# Designing a minibinder against a Paramecium EF-hand protein

The target is an EF-hand domain-containing protein from Paramecium, and the sequence used may be just one domain of it. Its binding site combines helical surfaces with loops. The binder is a helical miniprotein of 94 residues.

Target sequence: MGCGAQKNSACLNEKLRAKALEIFRRIDINNSGSIDKDETQKFWKTNFAKVNTQALFNAVDFDKSGQISEDEWMAFWEIVKKSGYTDKEISEELDNLMEGKAWVQFRKVDEFVKRDQQRKNSQVQQIVKQNSKRKSLVQQQQSFHQE

Starting binder: QSLRRRRFLKRFRLYGLIENVAYYIVDEARRSGQEEVLKEIAALAYDYLKEEAGLNVDKDEFVREVIRVIRSNLSDEEKVKKLMKAIERFLRRQ

The two are predicted to dock like this:
């Protein structure tokens, strides 16, 4: 039963998931579970924080709410993988972000999201929902304690 | 003399940075059509590309071209595409 072949090809490995989550947690300085542009601008210590923040939100803020949840952030990186970027490419860009370098657009992701918006059954929304279900199951397991 | 910074960037990073700048310019230009505001936007874009992509052309020439595209009678999407092409041409010259 596990992940099907298509799901396996779309899955981030655990190392990449941890790297992406670490970056989100660094941006989310008040641990609210979501990030806004003010928090994100503080992540970059350069004069270009506004450019980088705008680029990040244009790419990741799928519903244009002005906030990015942890689930949306993780869904974005899963979509990067599904769009055909290699583990090495993803790892290098996550490392670049940790070093304070510029956000870069992932052109294949833009095409994926654009096509997805024309569909009746959104894959982006399915990935966000799957991340939420995964997080709930982990929380239930952690809280389920005998004695 | 000339810094060969373009050789140190990966191809996909370069196009991503160009796209970031083009969208930033068009989005910020909606704030004001005043010459000084447009110059400020273009100057920041130049500095960004210099630092992140190794742009090393005349700054005044770059700023004039950006403003020319912003003031054109094109849709925002067409302005982004035109800015991306212009930036690519500037980077190719060096």
């Amino acid at each position: 039963m596990g992940c099907g072949a298509q799901k396996n090809s779309a899955c981030l490995n655990e190392k990449l998931r941890a790297k992406a989550l670490e970056i989100f947690r660094r941006i989310d300085i008040n641990n609210s579970g979501s990030i806004d542009k003010d928090e994100t601008q503080k992540f970059w210590k350069t004069n270009f924080a506004k450019v980088n923040t705008q680029a990040l939100f244009n790419a990741v803020d799928f519903d244009k709410s002005g906030q990015i949840s942890e689930d949306e952030w993780m869904a974005f990186w899963e979509i990067v993988k599904k769009s055909g970027y290699t583990d090495k490419e993803i790892s290098e860009e996550l490392d670049n972000l940790m070093e304070g370098k510029a956000w870069v657009q992932f052109r294949k992701v833009d095409e994926f999201v654009k096509r997805d918006q024309q569909r009746k059954n959104s894959q982006v929304q399915q990935i966000v929902k799957q991340n939420s279900k995964r997080k709930s199951l982990v929380q239930q397991q952690q809280s389920f304690h005998q004695e | 003399q000339s810094l060969r910074r373009r050789r140190f960037l990966k191809r996909f990073r370069l196009y991503g940075l160009i796209e970031n700048v083009a969208y930033y310019i068009v989005d910020e230009a909606r704030r004001s059509g005043q010459e000084e505001v447009l110059k400020e936007i273009a100057a920041l874009a130049y500095d960004y590309l210099k630092e992140e992509a190794g742009l090393n052309v005349d700054k005044d020439e770059f700023v004039r071209e950006v403003i020319r595209v912003i003031r054109s009678n094109l849709s925002d999407e067409e302005k982004v595409k035109k800015l991306m092409k212009a930036i690519e041409r500037f980077l190719r010259r060096q």

Every structure and binding outcome here comes from computation, not measurement.

At the start, the binder's helix 2 runs from target Glu93, past the loop holding Trp103 to Gln105, to Lys50 and Gln54. Helix 3 lies against target Phe48 and Ala102. Each variant adds substitutions to the working design, the best so far, and is compared with it. Substituted positions always belong to the binder.

## The surface around target Phe48 and Val51

For this binder, Tyr24 to Phe with Ala86 to Leu is predicted to be roughly binding-neutral. Phe24 rests on target Lys50 and Val51 as tyrosine does, suggesting that the hydroxyl is dispensable. Position 86 makes no lasting contact in either form. Elsewhere, binder Phe12 meets target Phe106 and binder Glu28 pairs with target Lys50, while binder Asn20 loses its hydrogen bond to target Gln105. The starting binder remains the working design.

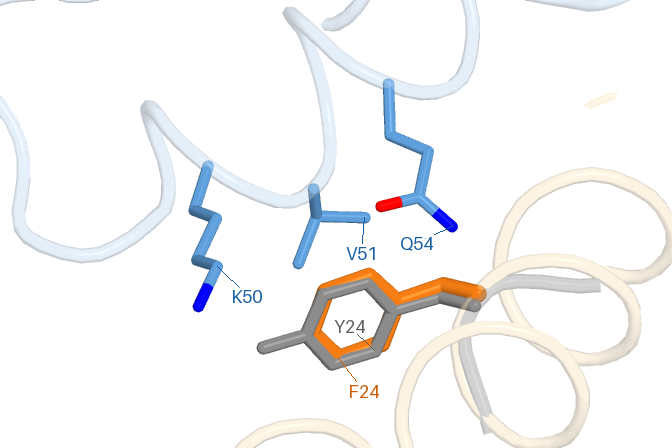
Tyr24 to Phe beside target Lys50, Val51 and Gln54, with the old side chain gray, the new one orange and the target's residues blue. The close-ups each come from a single predicted structure, whose polar contacts are dashed; the description keeps to bonds found in a majority of the models.

On this prediction, Tyr48 to Ile with Glu52 to Arg would make binding much weaker. Tyr48 normally packs against target Phe48, Val51 and Ala102 and hydrogen-bonds to Asn52, while Glu52 touches Ala102. The variant has no reliable pose and is dropped. Isoleucine lacks the ring's reach and its hydroxyl, though the charge reversal at 52 could also be responsible.

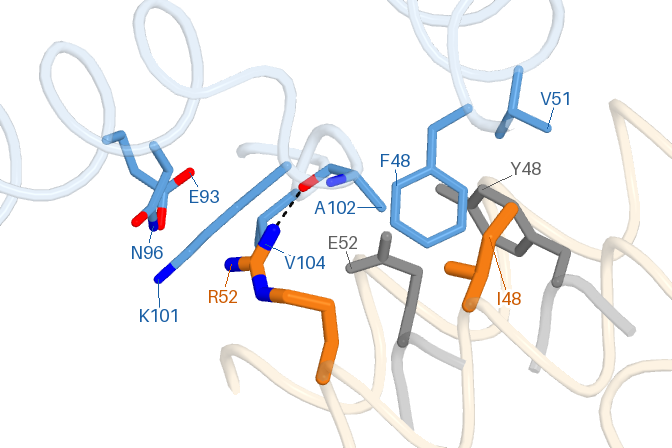
Tyr48 to Ile and Glu52 to Arg, with target residues including Phe48, Val51, Ala102 and Val104.

## The target loop from Ala102 to Gln105 and its flanks

Predicted binding after Phe12 to Asn, Arg13 to Met, Asn20 to Phe and Asp47 to Tyr: reduced. The model cannot place this variant with confidence, and it is set aside. Methionine cannot keep Arg13's salt bridge to target Glu93, and phenylalanine cannot replace Asn20's hydrogen bonds to target Gln105 and the Trp103 backbone. Phe12 only grazes the target and Asp47 lies on target Phe48, but their substitutions may contribute too.

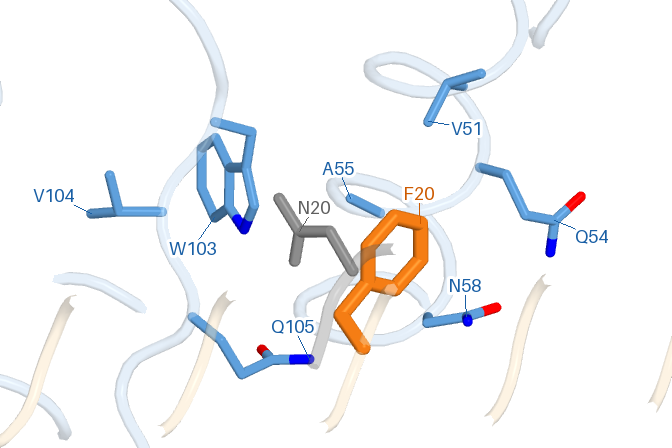
Asn20 to Phe among target residues including Ala55, Trp103, Val104 and Gln105.

Tyr24 to Lys with Tyr48 to Leu hinders this binder's predicted binding and is not kept. Both rings that cover target Val51 disappear, and the pose becomes uncertain. Lys24 would also bring a positive charge near target Lys50, which is plausibly repulsive.

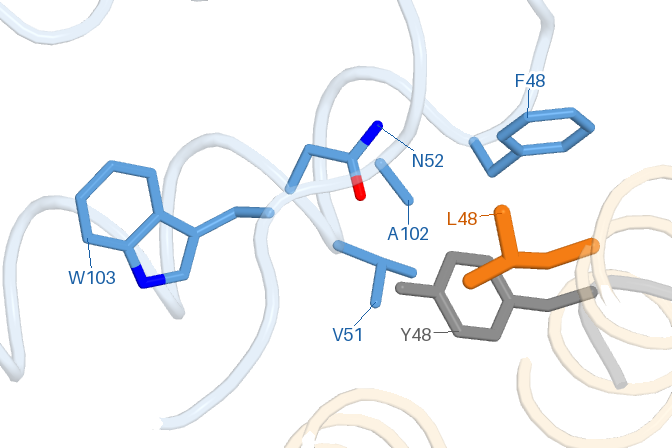
Tyr48 to Leu with target Phe48, Val51, Asn52, Ala102 and Trp103.

Leu17 to Lys with Glu52 to Gln would, on this prediction, make binding weaker. In the working design, these positions touch target Val104 and Ala102 respectively. No dependable pose emerges, and the variant is discarded. Putting a charge against nonpolar Val104 is a likely cost, although the effect of Gln52 cannot be separated from it.

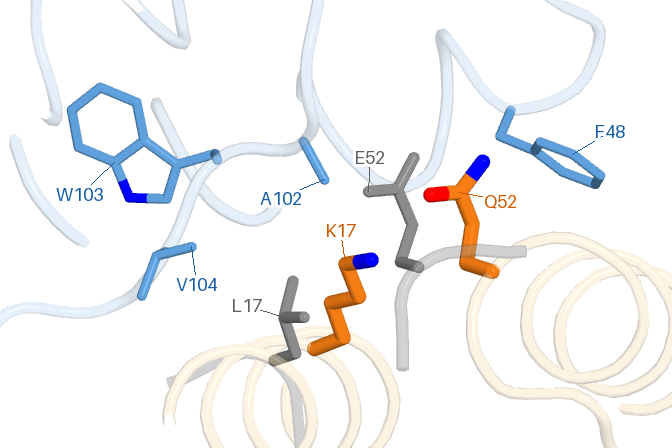
Leu17 to Lys and Glu52 to Gln near target Phe48, Ala102, Trp103 and Val104.

Modelled binding after Leu17 to Tyr and Tyr24 to Asn: greatly reduced. Again the binder's placement is unresolved, and neither substitution is kept. Tyrosine may be too bulky for leucine's spot on target Val104, while small, polar asparagine offers little to cover target Lys50 and Val51.

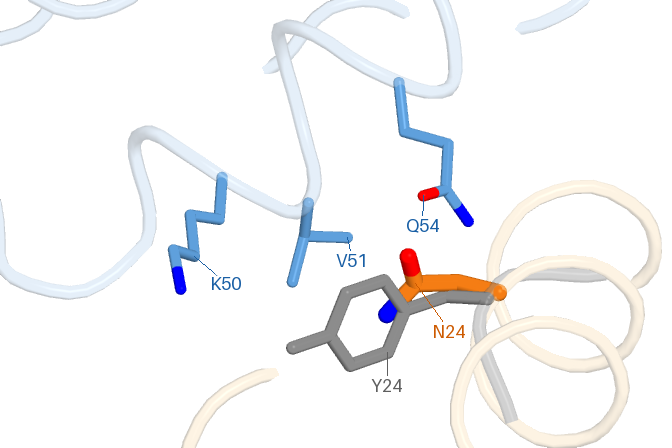
Tyr24 to Asn beside target Lys50, Val51 and Gln54, with the variant overlaid on the earlier design's pose.

## Helix 2 and the acidic target residues

Glu19 to Gln with Glu28 to Ser is expected to be about binding-neutral. Gln19 still packs on target Gln105, and it replaces a like-charge approach to target Asp110 with a hydrogen bond. Ser28 gives up a glancing contact with target Gln54, and binder Phe12 gains one with target Phe106. The seemingly better chemistry at 19 brings no net benefit in this pairing, so the working design stands.

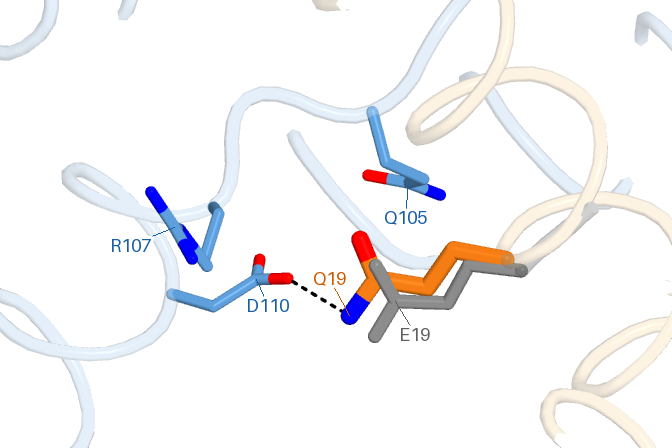
Glu19 to Gln near target Gln105, Arg107 and Asp110.

On this prediction, Phe12 to Tyr, Glu19 to Val, Tyr23 to Arg and Asp27 to Gln would together make binding stronger. Where Phe12 only brushes target Tyr85 and Glu89, Tyr12 packs against both and against Glu93, to which it also hydrogen-bonds. Val19 keeps the contact with target Gln105 while removing the negative charge near Asp110. Arg23 forms a salt bridge with that aspartate, replacing a tyrosine that scarcely reaches target Gln54 and Asn58. Gln27 retains the hydrogen bond to Gln54 and adds packing.

Binder Asn20 loses its hydrogen bond to target Gln105, but overall the helix appears better matched to the target's charges. No single substitution can take the credit, and all four enter the working design.

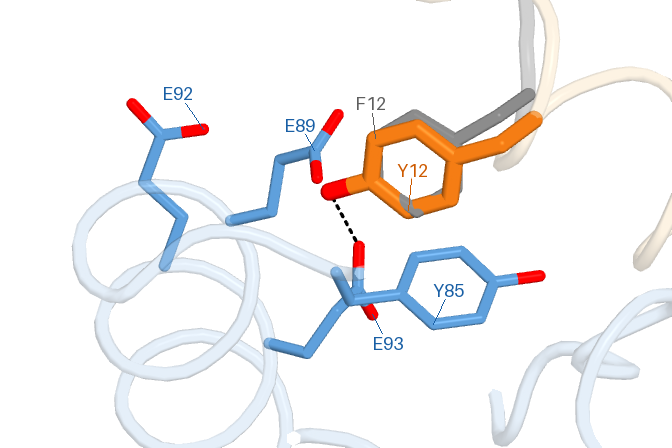
Phe12 to Tyr with target Tyr85, Glu89, Glu92 and Glu93.

## Both helices along the target loops

Computed binding after Gly16 to Asn, Leu44 to Thr, Glu51 to His and Glu52 to Leu: reduced. Asn16 reaches further than glycine, packing on target Val104 and hydrogen-bonding to the backbone of Trp103 and Gln105. His51 stays on target Phe48. However, Thr44 loses leucine's contacts with target Asn47 and Phe48, Leu52 leaves target Ala102, and binder Tyr12 disengages from target Glu89 and Glu93. These losses seem to outweigh the new hydrogen bonds, and the variant is dropped.

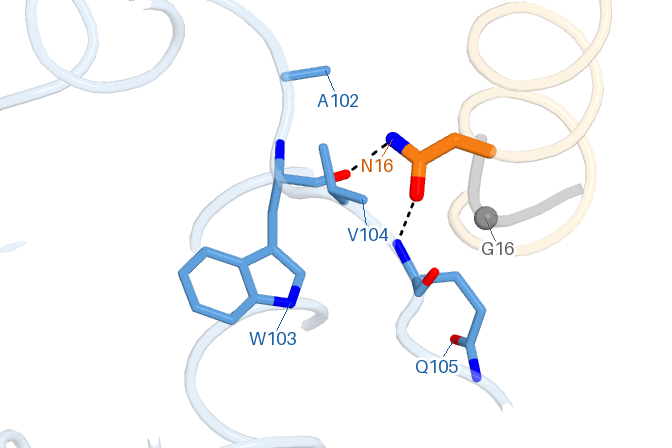
Gly16 to Asn against target Ala102, Trp103, Val104 and Gln105.

For this binder, Arg6 to Leu with Tyr24 to Phe is predicted to help binding. Position 6 has no stable target contact before or after, and Phe24 keeps the packing on target Lys50 and Val51. Binder Glu28 gains a salt bridge to Lys50, and binder Leu44 now reaches Val51. That bridge also appears in the earlier Phe24 variant, so losing the hydroxyl may favor it. That variant is neutral, though, so the gain here may depend on Leu6 or the intervening substitutions. Both changes are carried forward.

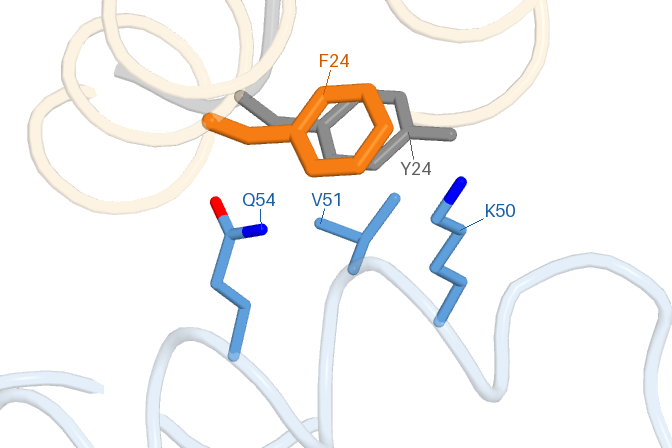
Tyr24 to Phe next to target Lys50, Val51 and Gln54.

Asn20 to Asp, Gln27 to Leu, Tyr48 to Thr and Glu52 to Tyr would make predicted binding far weaker. The variant yields no trustworthy pose and is rejected. Aspartate cannot donate hydrogen bonds to the target's Trp103 backbone as asparagine can, and threonine is too small to span target Phe48, Val51 and Ala102. The contacts of Gln27 with target Gln54 and Glu52 with Ala102 are also at stake, so the cause is unresolved.

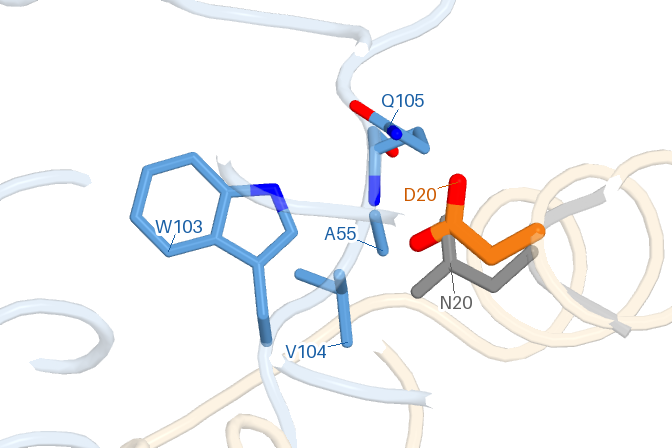
Asn20 to Asp near target Ala55, Trp103, Val104 and Gln105, with the variant superimposed on the earlier design's pose.

Predicted binding after Glu51 to Lys and Glu77 to Asp: sharply reduced. Lys51 still packs on target Phe48, and position 77 stays clear of the target. Binder Tyr12 loses its packing on target Glu89 and Phe106. The charge reversal may matter, but the contacts do not readily explain so large a drop. The working design is unchanged.

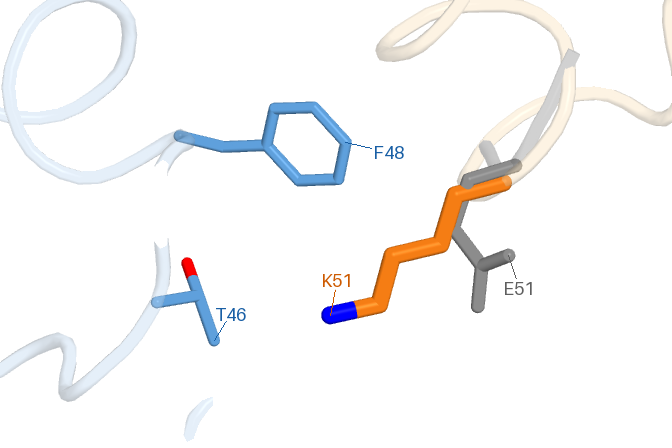
Glu51 to Lys beside target Thr46 and Phe48.

Asn20 to Gly with Glu36 to Ala helps binding in the model. Glycine gives up Asn20's packing on target Ala55 and its hydrogen bonds to Trp103 and Gln105, and now only skims Gln105. Binder Tyr48 also loses its hydrogen bond to target Asn52. In exchange, binder Gly16 forms a backbone-to-backbone hydrogen bond with Gln105. Removing the side chain may let helix 2 settle closer to the loop, although Ala36, which makes no steady contact, could contribute indirectly. Both join the working design.

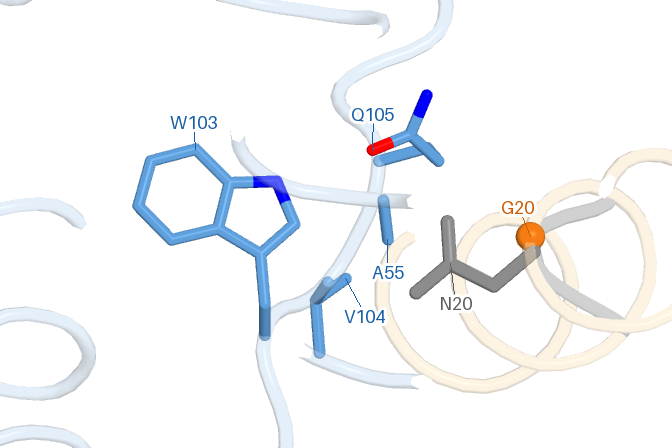
Asn20 to Gly with target Ala55, Trp103, Val104 and Gln105.

## Around target Lys50 and Gln54

On this prediction, Phe24 to Leu with Glu51 to Gln would make binding much weaker. Phe24 covers target Lys50, Val51 and Gln54, and Glu51 lies on target Phe48. The variant cannot be positioned reliably and is not kept. Hydrophobicity alone may not replace a flat ring at 24, though the charge lost at 51 is another candidate.

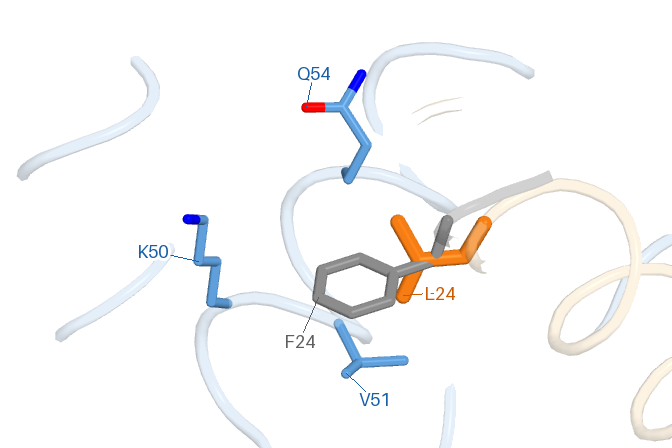
Phe24 to Leu beside target Lys50, Val51 and Gln54.

Expected binding after Arg23 to Phe and Glu28 to Asn: greatly reduced. Neither neutral replacement can maintain its predecessor's salt bridge, from Arg23 to target Asp110 or from Glu28 to target Lys50. No convincing pose remains, suggesting that at least one of these pairs helps anchor helix 2. The variant is dropped.

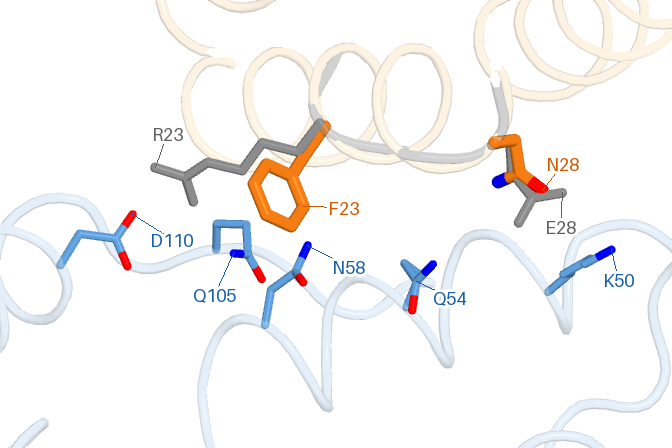
Arg23 to Phe and Glu28 to Asn with target residues including Lys50, Gln54 and Asp110, the variant laid onto the earlier design's pose.

## What the target wants from a binder

The best design carries Leu6, Tyr12, Val19, Gly20, Arg23, Phe24, Gln27 and Ala36. Its modelled interface is confident, and its predicted binding is far better than the starting binder's.

Final binder: QSLRRLRFLKRYRLYGLIVGVARFIVQEARRSGQEAVLKEIAALAYDYLKEEAGLNVDKDEFVREVIRVIRSNLSDEEKVKKLMKAIERFLRRQ

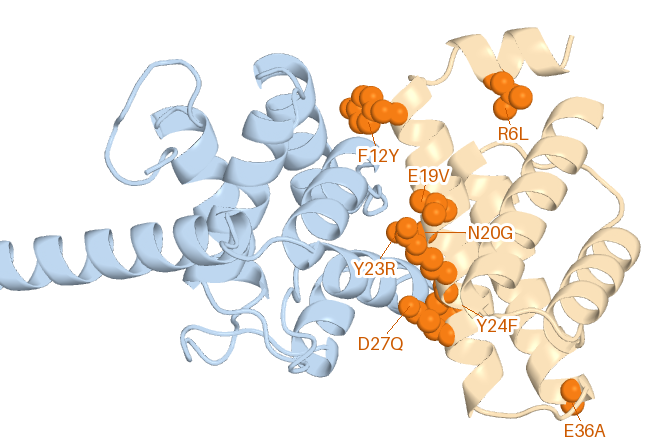
The whole final complex, with the target pale blue, the binder pale orange and side chains that differ from the start as orange spheres.

The predictions favor a nonpolar center, with binder Phe24, Leu44 and Tyr48 over the target's Phe48 and Val51 patch and Leu17 on target Val104. Glycines at binder positions 16 and 20 appear to suit a close approach to the Gln105 loop.

Around this center, they favor complementary charges: binder Lys10 with target Glu92, Arg13 with Glu93, Arg23 with Asp110, and Glu28 with Lys50. Binder Tyr12 supplies a ring and a hydrogen bond at target Glu93, Gln27 bonds to target Gln54 and Asn58, and uncharged Val19 sits on target Gln105.

Because substitutions come in groups, the warnings are provisional. The predictions argue against nonaromatic residues at binder position 24 or 48, lysine or tyrosine at 17, and phenylalanine or aspartate at 20. They also discourage removing the salt bridges or replacing Glu51 or Glu52, since every variant that changes either glutamate fares worse.